A nanobody against the flagellar secretion chaperone FliS

The target is bacterial FliS: MKDGYTAYQTANIDTADQGKLILIAYDVAIKHCRLALEIFADRTKAEERTKHLFKVQDAVAELMGALRLDVGDIAKNLYRLYEYMNWRLVNAGIKQKPEHVQEVLGYLTDLRGAWKDAVESIKAQKKVSMDNGQPASIAVSG

The starting binder is a nanobody of 114 residues: QVQLVETGGGLVQPGGSLRLSCTASGFILEIVVATWYRQAPGKQRELVAVINAVSGEANYTDSVRGRFTISRDNTKNMVYLQMNSLKPEDTAVYYCNVNNGRSWGQGTQVTVSS

The predicted pose of the binder on its target:
Amino acid sequence: MKDGYTAYQTANIDTADQGKLILIAYDVAIKHCRLALEIFADRTKAEERTKHLFKVQDAVAELMGALRLDVGDIAKNLYRLYEYMNWRLVNAGIKQKPEHVQEVLGYLTDLRGAWKDAVESIKAQKKVSMDNGQPASIAVSG
Amino acid sequence: QVQLVETGGGLVQPGGSLRLSCTASGFILEIVVATWYRQAPGKQRELVAVINAVSGEANYTDSVRGRFTISRDNTKNMVYLQMNSLKPEDTAVYYCNVNNGRSWGQGTQVTVSS
Repeated sequence: MKDGYTAYQTANIDTADQGKLILIAYDVAIKHCRLALEIFADRTKAEERTKHLFKVQDAVAELMGALRLDVGDIAKNLYRLYEYMNWRLVNAGIKQKPEHVQEVLGYLTDLRGAWKDAVESIKAQKKVSMDNGQPASIAVSG
Repeated sequence: QVQLVETGGGLVQPGGSLRLSCTASGFILEIVVATWYRQAPGKQRELVAVINAVSGEANYTDSVRGRFTISRDNTKNMVYLQMNSLKPEDTAVYYCNVNNGRSWGQGTQVTVSS
């Protein structure tokens, strides 16, 4: 999972604002995994469960689209992990397999944790530059 | 860039059949997962069928199981949906998606009415 963080940091993290957008995508995916799991067994809420699963898939698609596949094997491996997560999510919806959603939630939680650490490191570096009177552009020009 | 074009829709009577095709063009890594969705006016997009393009494993929602068959041409970037025993509730715009991509085609309209 730490390799997943490196793929984004190496390929695509060149501003703190972009790092926050990736974190938001993880948060959306995690939130909707949890909401889908809460109602998964309730047959009267199948349509609501489907809405949540689609929101997870949409957030994962945003994460996949942000990867730079030309940078190396780490980005490609993370892309394949997202493909696997999509397969699990689609089958969770079709075959009513909440364990698929739980597995995806685990991956997203680990990746989010690694990404949060990266975003906070960049944010702390930007804050130190501003506190020392240096322009934030040094930290952003990458 | 992946571009998706769905074809094969039309107007058909209940009990009839249609075969939908989805052509994927542009940049494509290997197609691993292909899905068909449908969306009726004012309703949320609904999963219909999924296929793992490597293993050939296919799964269907309960409302279409036994009536619809998803398939892929192994030599082409094409995905199909054979729809038999069509019912008025199957009326929708049908969309394909490959590898959870962000690109969507225009879809193809299927109308089942007496």

The site lies on helices of FliS. Its hydrophobic surface includes F54, L69, Y79 and a patch formed by W87, V90 and I94, with polar and charged residues such as Q57, E62, E83, N86, N91 and K95 among them. The nanobody meets this surface with all three CDR loops and part of its framework. Residues are numbered sequentially along each chain, not by an antibody scheme. All structures and binding effects here are computed, and none is measured.

Design 1. The binder changes are L29A in CDR1 and I51F in CDR2. In the starting design, L29 rests against target L69 and Y79, while I51 only grazes target W87. With the start as the baseline, the pair sharply lowers predicted affinity. The variant has no reliable placement on FliS, so its contacts cannot be read. Alanine may give up useful hydrophobic packing, or phenylalanine may crowd CDR2, and the two effects cannot be separated. The starting design remains the current lead.

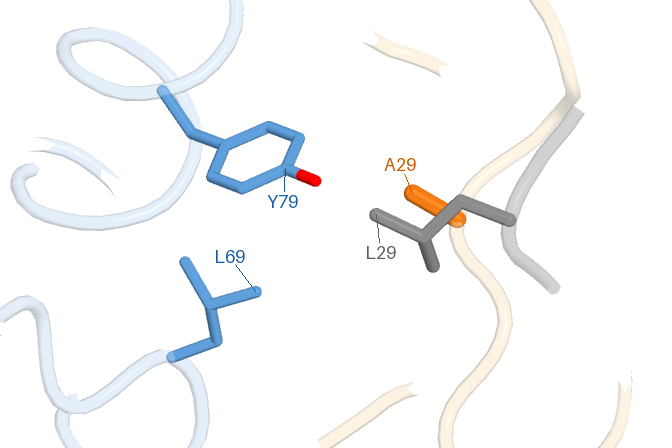
L29A beside target L69 and Y79, with the old side chain in gray, the new one in orange and target residues in blue. In every panel, a dashed line is a polar contact in that particular model; the description keeps to bonds found in a majority of the models.

Design 2. The single change is T35I in CDR1, where the threonine lies against target V90. The T35I variant is predicted to bind much better. Isoleucine makes only light contact with target Q57, N86 and V90, and elsewhere binder E57 gains a salt bridge to target K95. A nonpolar side chain that keeps threonine's branching plausibly suits the surface around V90, though such light contacts do not fully explain so large a gain. This becomes the current lead.

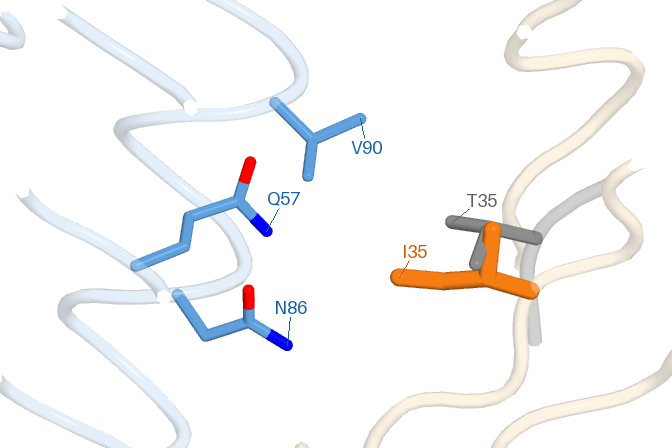
T35I with target Q57, N86 and V90.

Design 3. This design combines V32S in CDR1 with V54K in CDR2. Binder V32 sits against target E83, and V54 has no lasting contact with FliS. With both changes made, modelled binding is improved. S32 now forms a hydrogen bond to E83, while K54 lies near target R80, a charge of the same sign. Offering a carboxylate a hydroxyl in place of a hydrocarbon seems the likelier benefit, but neither change is tested alone. Both are carried forward.

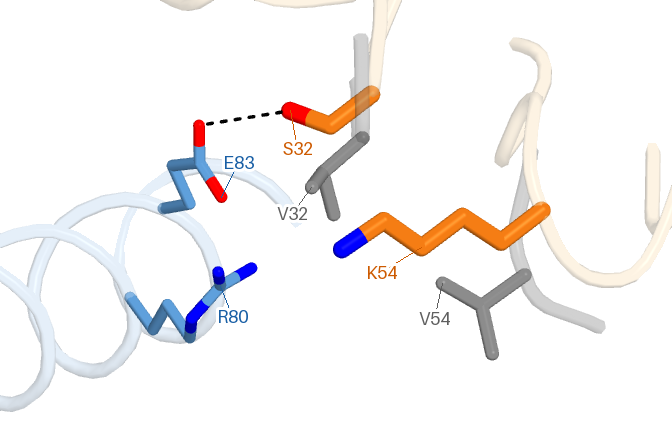
V32S and V54K with target R80 and E83.

Design 4. The changes are S32Y in CDR1 and V50R in CDR2. In the current lead, S32 hydrogen-bonds to target E83, and V50 nestles against target W87, V90 and I94. The prediction for this variant is that it binds far worse. No dependable bound arrangement emerges. Arginine would bring a long, charged side chain onto a hydrophobic patch, and tyrosine may be too large for the place serine occupies. Either could account for the loss, and neither is kept.

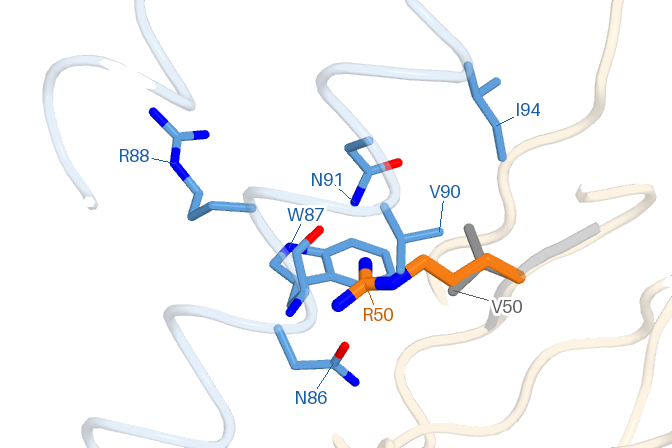
V50R, laid onto the earlier design's pose, with target W87, V90, I94 and their neighbours.

Design 5. Here N52V in CDR2 accompanies N100F in CDR3. Binder N52 lies against target W87, while N100 hydrogen-bonds to the backbone of target Q57 and touches A61, M64 and N86. Under these changes, predicted binding is much worse. The binder's position becomes too uncertain to assign contacts. Both changes replace a small amide with a hydrocarbon, and phenylalanine cannot supply the side-chain hydrogen bond to Q57, which may be part of the cost. The current lead stands.

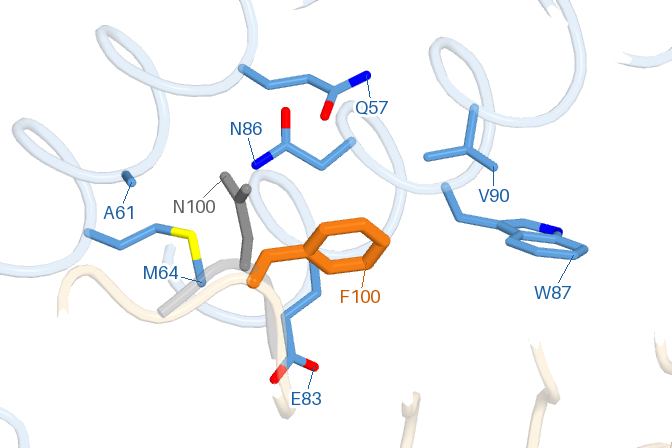
N100F among target residues including Q57, A61, M64 and N86.

Design 6. The change E57D shortens a CDR2 side chain that rests on target W87 and forms a salt bridge with target K95. Relative to the current lead, it greatly lowers computed affinity. Aspartate still touches W87, but the salt bridge is gone. Since the charge is the same, the likely issue is reach: one methylene fewer may keep the side chain from lying along the tryptophan and extending beyond it. Glutamate stays.

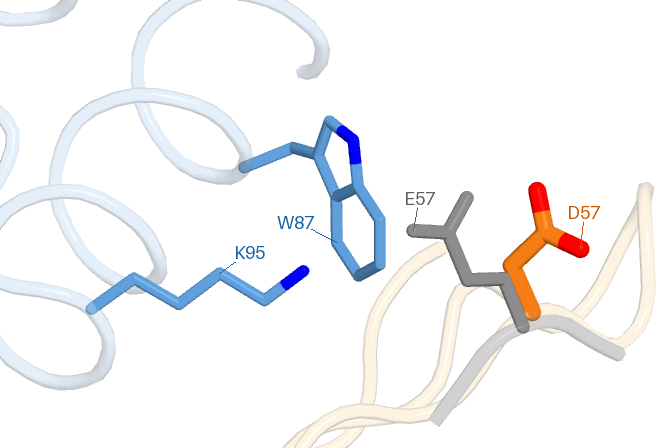
E57D with target W87 and K95.

Design 7. This design pairs V50A in CDR2 with R102E in CDR3. Binder V50 covers target W87, V90 and I94, and R102 lies against target A61 and E62, forming a salt bridge with the latter. The variant is expected to bind far worse. A50 reaches only W87, and E102 makes no stable contact. Binder N100 also loses its hydrogen bond to the target Q57 backbone, although binder K54 gains a salt bridge to target E83. Thinner hydrophobic packing and repulsion from E62 are both plausible causes. Both changes are dropped.

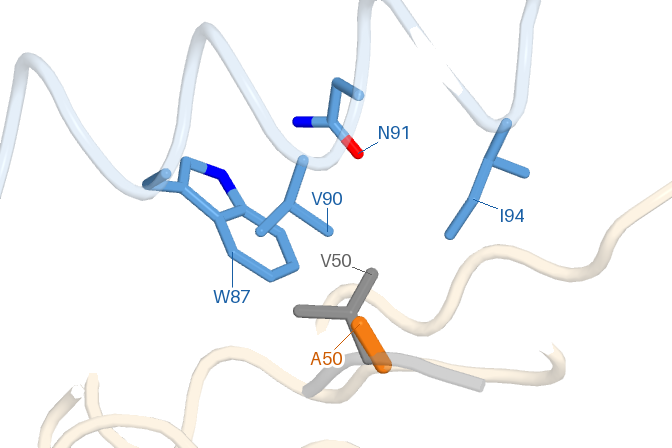
V50A with target W87, V90, N91 and I94.

Design 8. Two binder positions become threonine, through E57T and N100T. In the current lead, E57 engages target W87 and K95, while N100 bonds to the target Q57 backbone and sits against A61, M64 and N86. If these changes were made, binding would probably be severely compromised. T57 has no persistent contact, and T100 merely brushes A61, M64 and N86, without the hydrogen bond. Threonine appears too short at both sites, though each site's share of the loss is unknown. The current lead is unchanged.

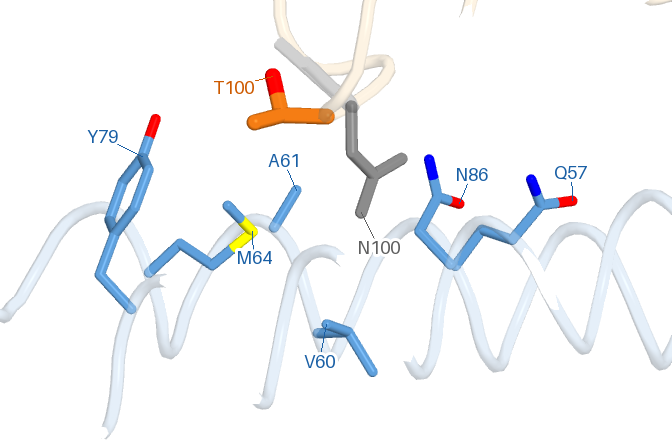
N100T with nearby target residues, including Q57, A61, M64 and N86.

Design 9. The changes V50K and K54R are both in CDR2. Binder V50 contacts the target patch of W87, V90 and I94, and K54 sits close to target R80. For this variant, the computed result is much weaker binding. It settles into no trustworthy position on FliS. As with arginine in design 4, burying a charge at position 50 is a reasonable suspect. However, K54R keeps a positive charge at a position near R80 and may also contribute. Neither change is retained.

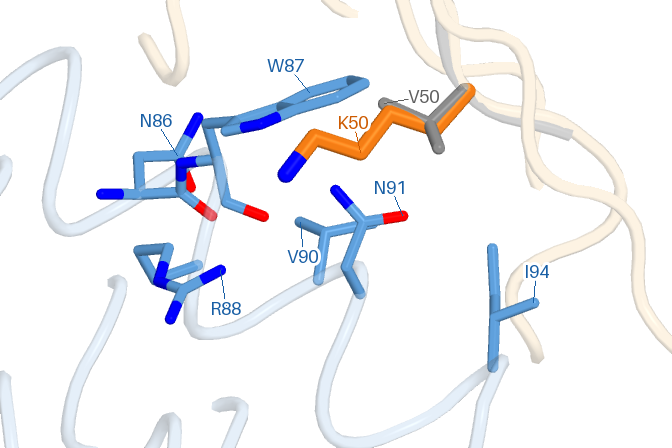
V50K, laid onto the earlier design's pose, with target W87, V90, I94 and surrounding residues.

Design 10. This design joins N59M in CDR2 to N100T in CDR3. Binder N59 hydrogen-bonds to target N91 and touches I94 and K95, while N100 bonds to the target Q57 backbone beside A61, M64 and N86. Under this pair, modelled binding is far worse. The complex is too uncertain for new contacts to be described. Removing hydrogen-bonding amides from two separate loops may leave the binder poorly anchored. The current lead keeps both asparagines.

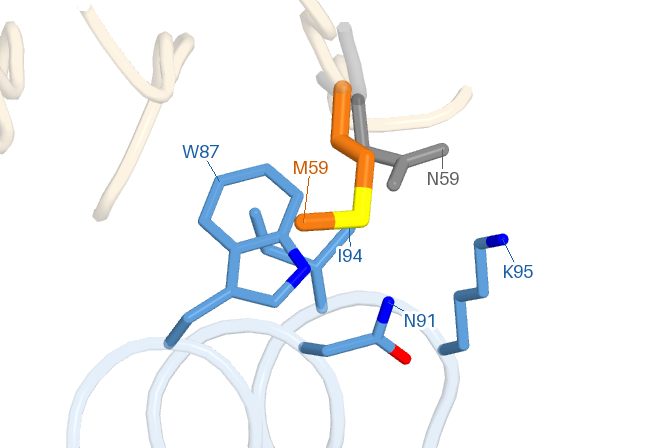
N59M with target W87, N91, I94 and K95.

Design 11. The only change is N100M, replacing the CDR3 asparagine that bonds to the target Q57 backbone and contacts A61, M64 and N86. Against the current lead, it lowers predicted affinity by a wide margin. Methionine lies on target N86 and V90, giving up the hydrogen bond and the contacts with A61 and M64. This isolates position 100 and suggests that hydrophobic packing nearby cannot replace a short, well-placed amide. The change is discarded.

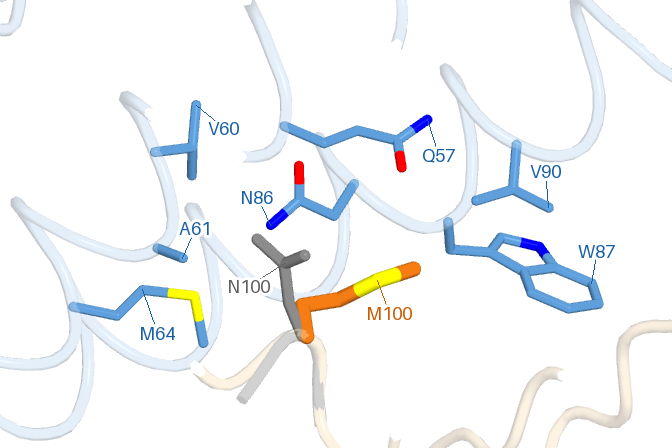
N100M among target residues including Q57, A61, M64, N86 and V90.

Design 12. Adjacent CDR3 residues change together, as N99M and N100I. Binder N99 lightly touches target M64, Y79 and E83, and N100 holds the target Q57 backbone while contacting A61, M64 and N86. The double variant is predicted to bind much worse. M99 rests on N86, and I100 only skims Y79. Packing is also lost between binder Q44 and target K51, binder V50 and target I94, and binder R102 and target A61. Such scattered losses suggest that the whole nanobody shifts. Neither change goes forward.

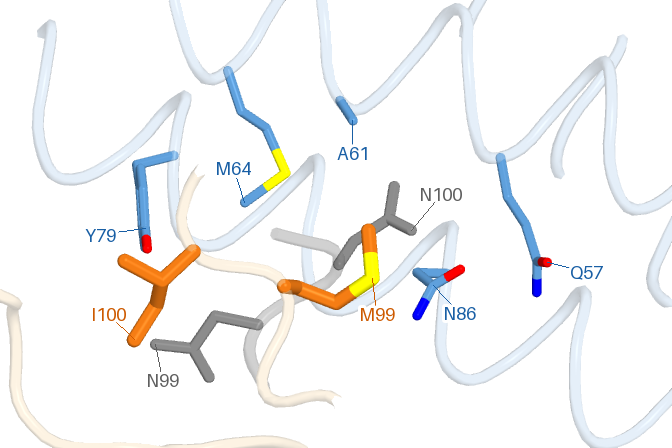
N100I and N99M, with the old binder laid onto the new pose, beside target Q57, A61, M64, Y79 and N86.

Design 13. The change V33I adds one carbon to a CDR1 residue that sits against target W87. With this change, binding would probably be compromised, though less severely than in the preceding design. Isoleucine still contacts W87, and binder N100 gains a hydrogen bond to target N86. These contacts do not explain the decline, though the space beside W87 may simply fit valine better. The current lead keeps V33.

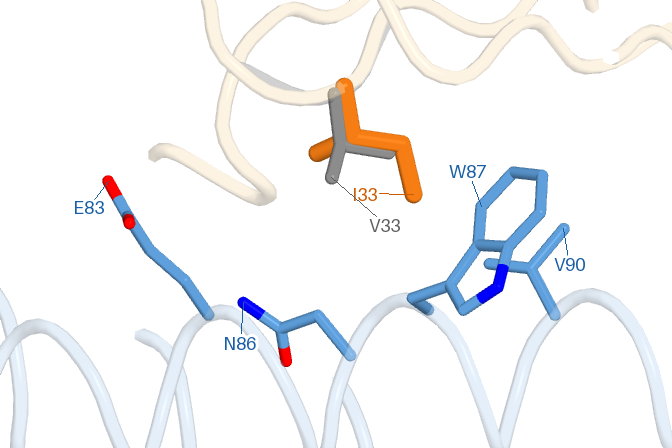
V33I with target E83, N86, W87 and V90.

Design 14. The changes are I28T in CDR1 and G101I in CDR3, and neither original residue is in regular contact with FliS. The prediction here is that the variant binds better. Neither new residue makes regular contact either, so direct interactions offer no explanation. Replacing glycine could stiffen CDR3 between N100 and R102, and threonine could suit an exposed position, but both ideas are conjecture and neither change can be credited alone. Both enter the current lead.

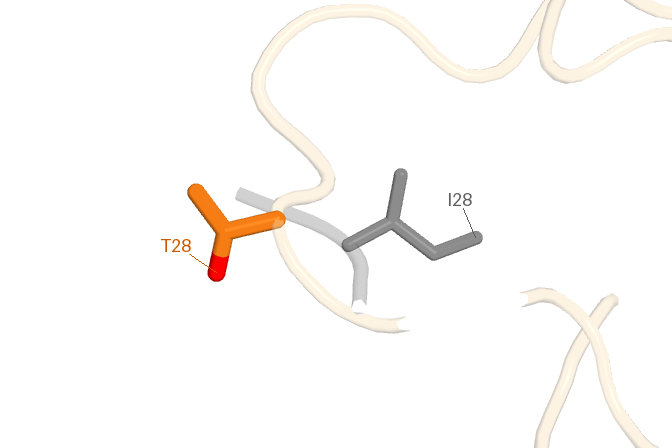
I28T, with no target residue close enough to be drawn.

Design 15. The binder changes N59Q and N100Q each lengthen an amide side chain by one methylene. In the current lead, N59 hydrogen-bonds to target N91 and touches K95, while N100 bonds to the target Q57 backbone and touches A61 and N86. Under the two changes, expected binding is far worse. No credible docked arrangement is found. Because the amide chemistry is preserved, length and geometry probably matter at one or both positions. The asparagines stay.

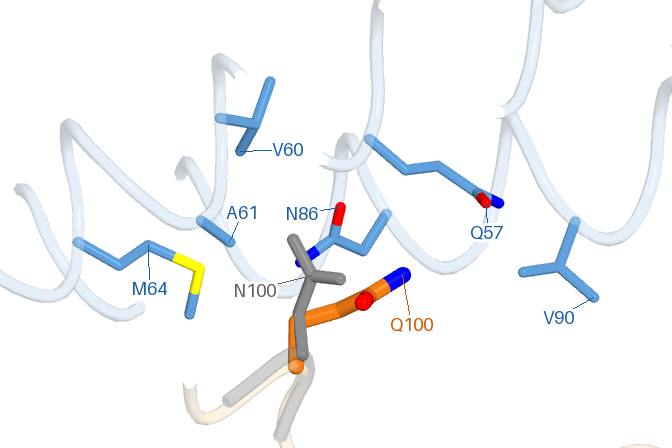
N100Q with target Q57, A61, N86 and neighbouring residues.

Design 16. The change N59E places an acid in CDR2, where asparagine bonds to target N91 and lies against K95. Compared with the current lead, it strongly lowers computed affinity. Glutamate contacts target I94 and K95 and forms a salt bridge with K95, but the hydrogen bond to N91 disappears. The new charge pair apparently does not repay that loss, and an extra acid near binder E57 may add a cost. The change is not kept.

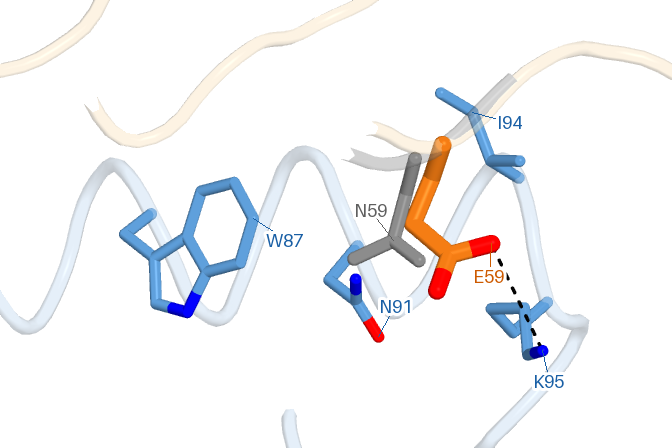
N59E with target W87, N91, I94 and K95.

Design 17. The change N52F puts an aromatic ring in CDR2, where asparagine rests against target W87. The N52F variant is modelled as binding far worse. Its placement on FliS is unreliable, so there is no evidence of ring stacking with the tryptophan. The position may need a small polar residue, a reading that also fits N52V in design 5, although that change has a partner. The current lead stands.

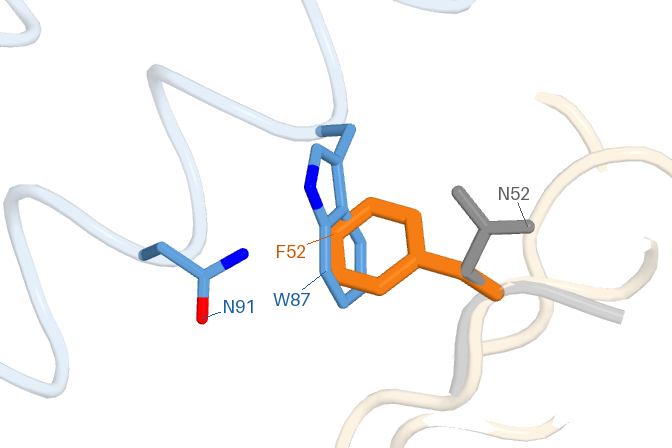
N52F, laid onto the earlier design's pose, with target W87 and N91.

The best design overall is design 14, which carries I28T, V32S, T35I, V54K and G101I. It is predicted to bind far better than the start, and its interface is modelled with confidence.

Its sequence is: QVQLVETGGGLVQPGGSLRLSCTASGFTLEISVAIWYRQAPGKQRELVAVINAKSGEANYTDSVRGRFTISRDNTKNMVYLQMNSLKPEDTAVYYCNVNNIRSWGQGTQVTVSS

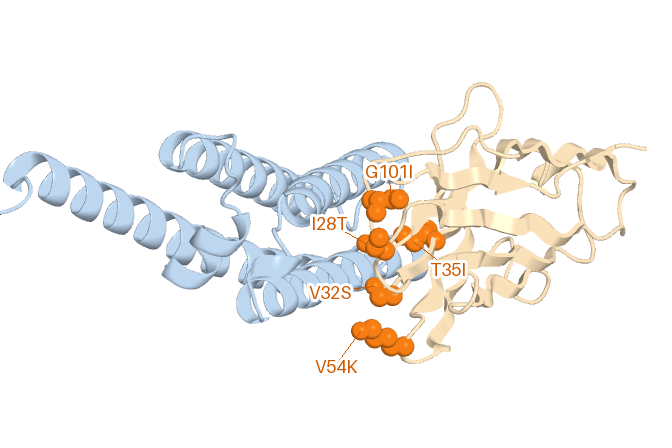
The whole final complex, with FliS in pale blue, the nanobody in pale orange and the side chains that differ from the start as orange spheres.

The predictions favor compact hydrophobic side chains over target W87, V90 and I94, supplied by binder V33, I35, L47 and V50. Isoleucine at 35 is the one gain traced to a single change, whereas position 33 prefers valine to isoleucine. Binder L29 covers target L69 and Y79. In the framework, Y37 meets target F54 and Q57, and Q44 meets target E47 and T50, though no framework contact is tested by a change.

Around that core, the predictions favor polar residues of particular lengths: asparagine at binder 100 for the target Q57 backbone, at 59 for target N91, and at 52 beside target W87. Binder 57 does better as glutamate than as aspartate, although its salt bridge to target K95 is absent from the final model. Serine at 32 facing target E83 and arginine at 102 facing target E62 also look suitable, on the evidence of paired changes only.

The changes to avoid, by these predictions, are lengthening or replacing those three asparagines and shortening binder E57. Designs that put a positive charge or alanine at 50, trim L29 or reverse the charge at 102 also fare poorly, each alongside another change. A new salt bridge or hydrogen bond does not by itself improve predicted binding, especially when it comes at the expense of an existing contact.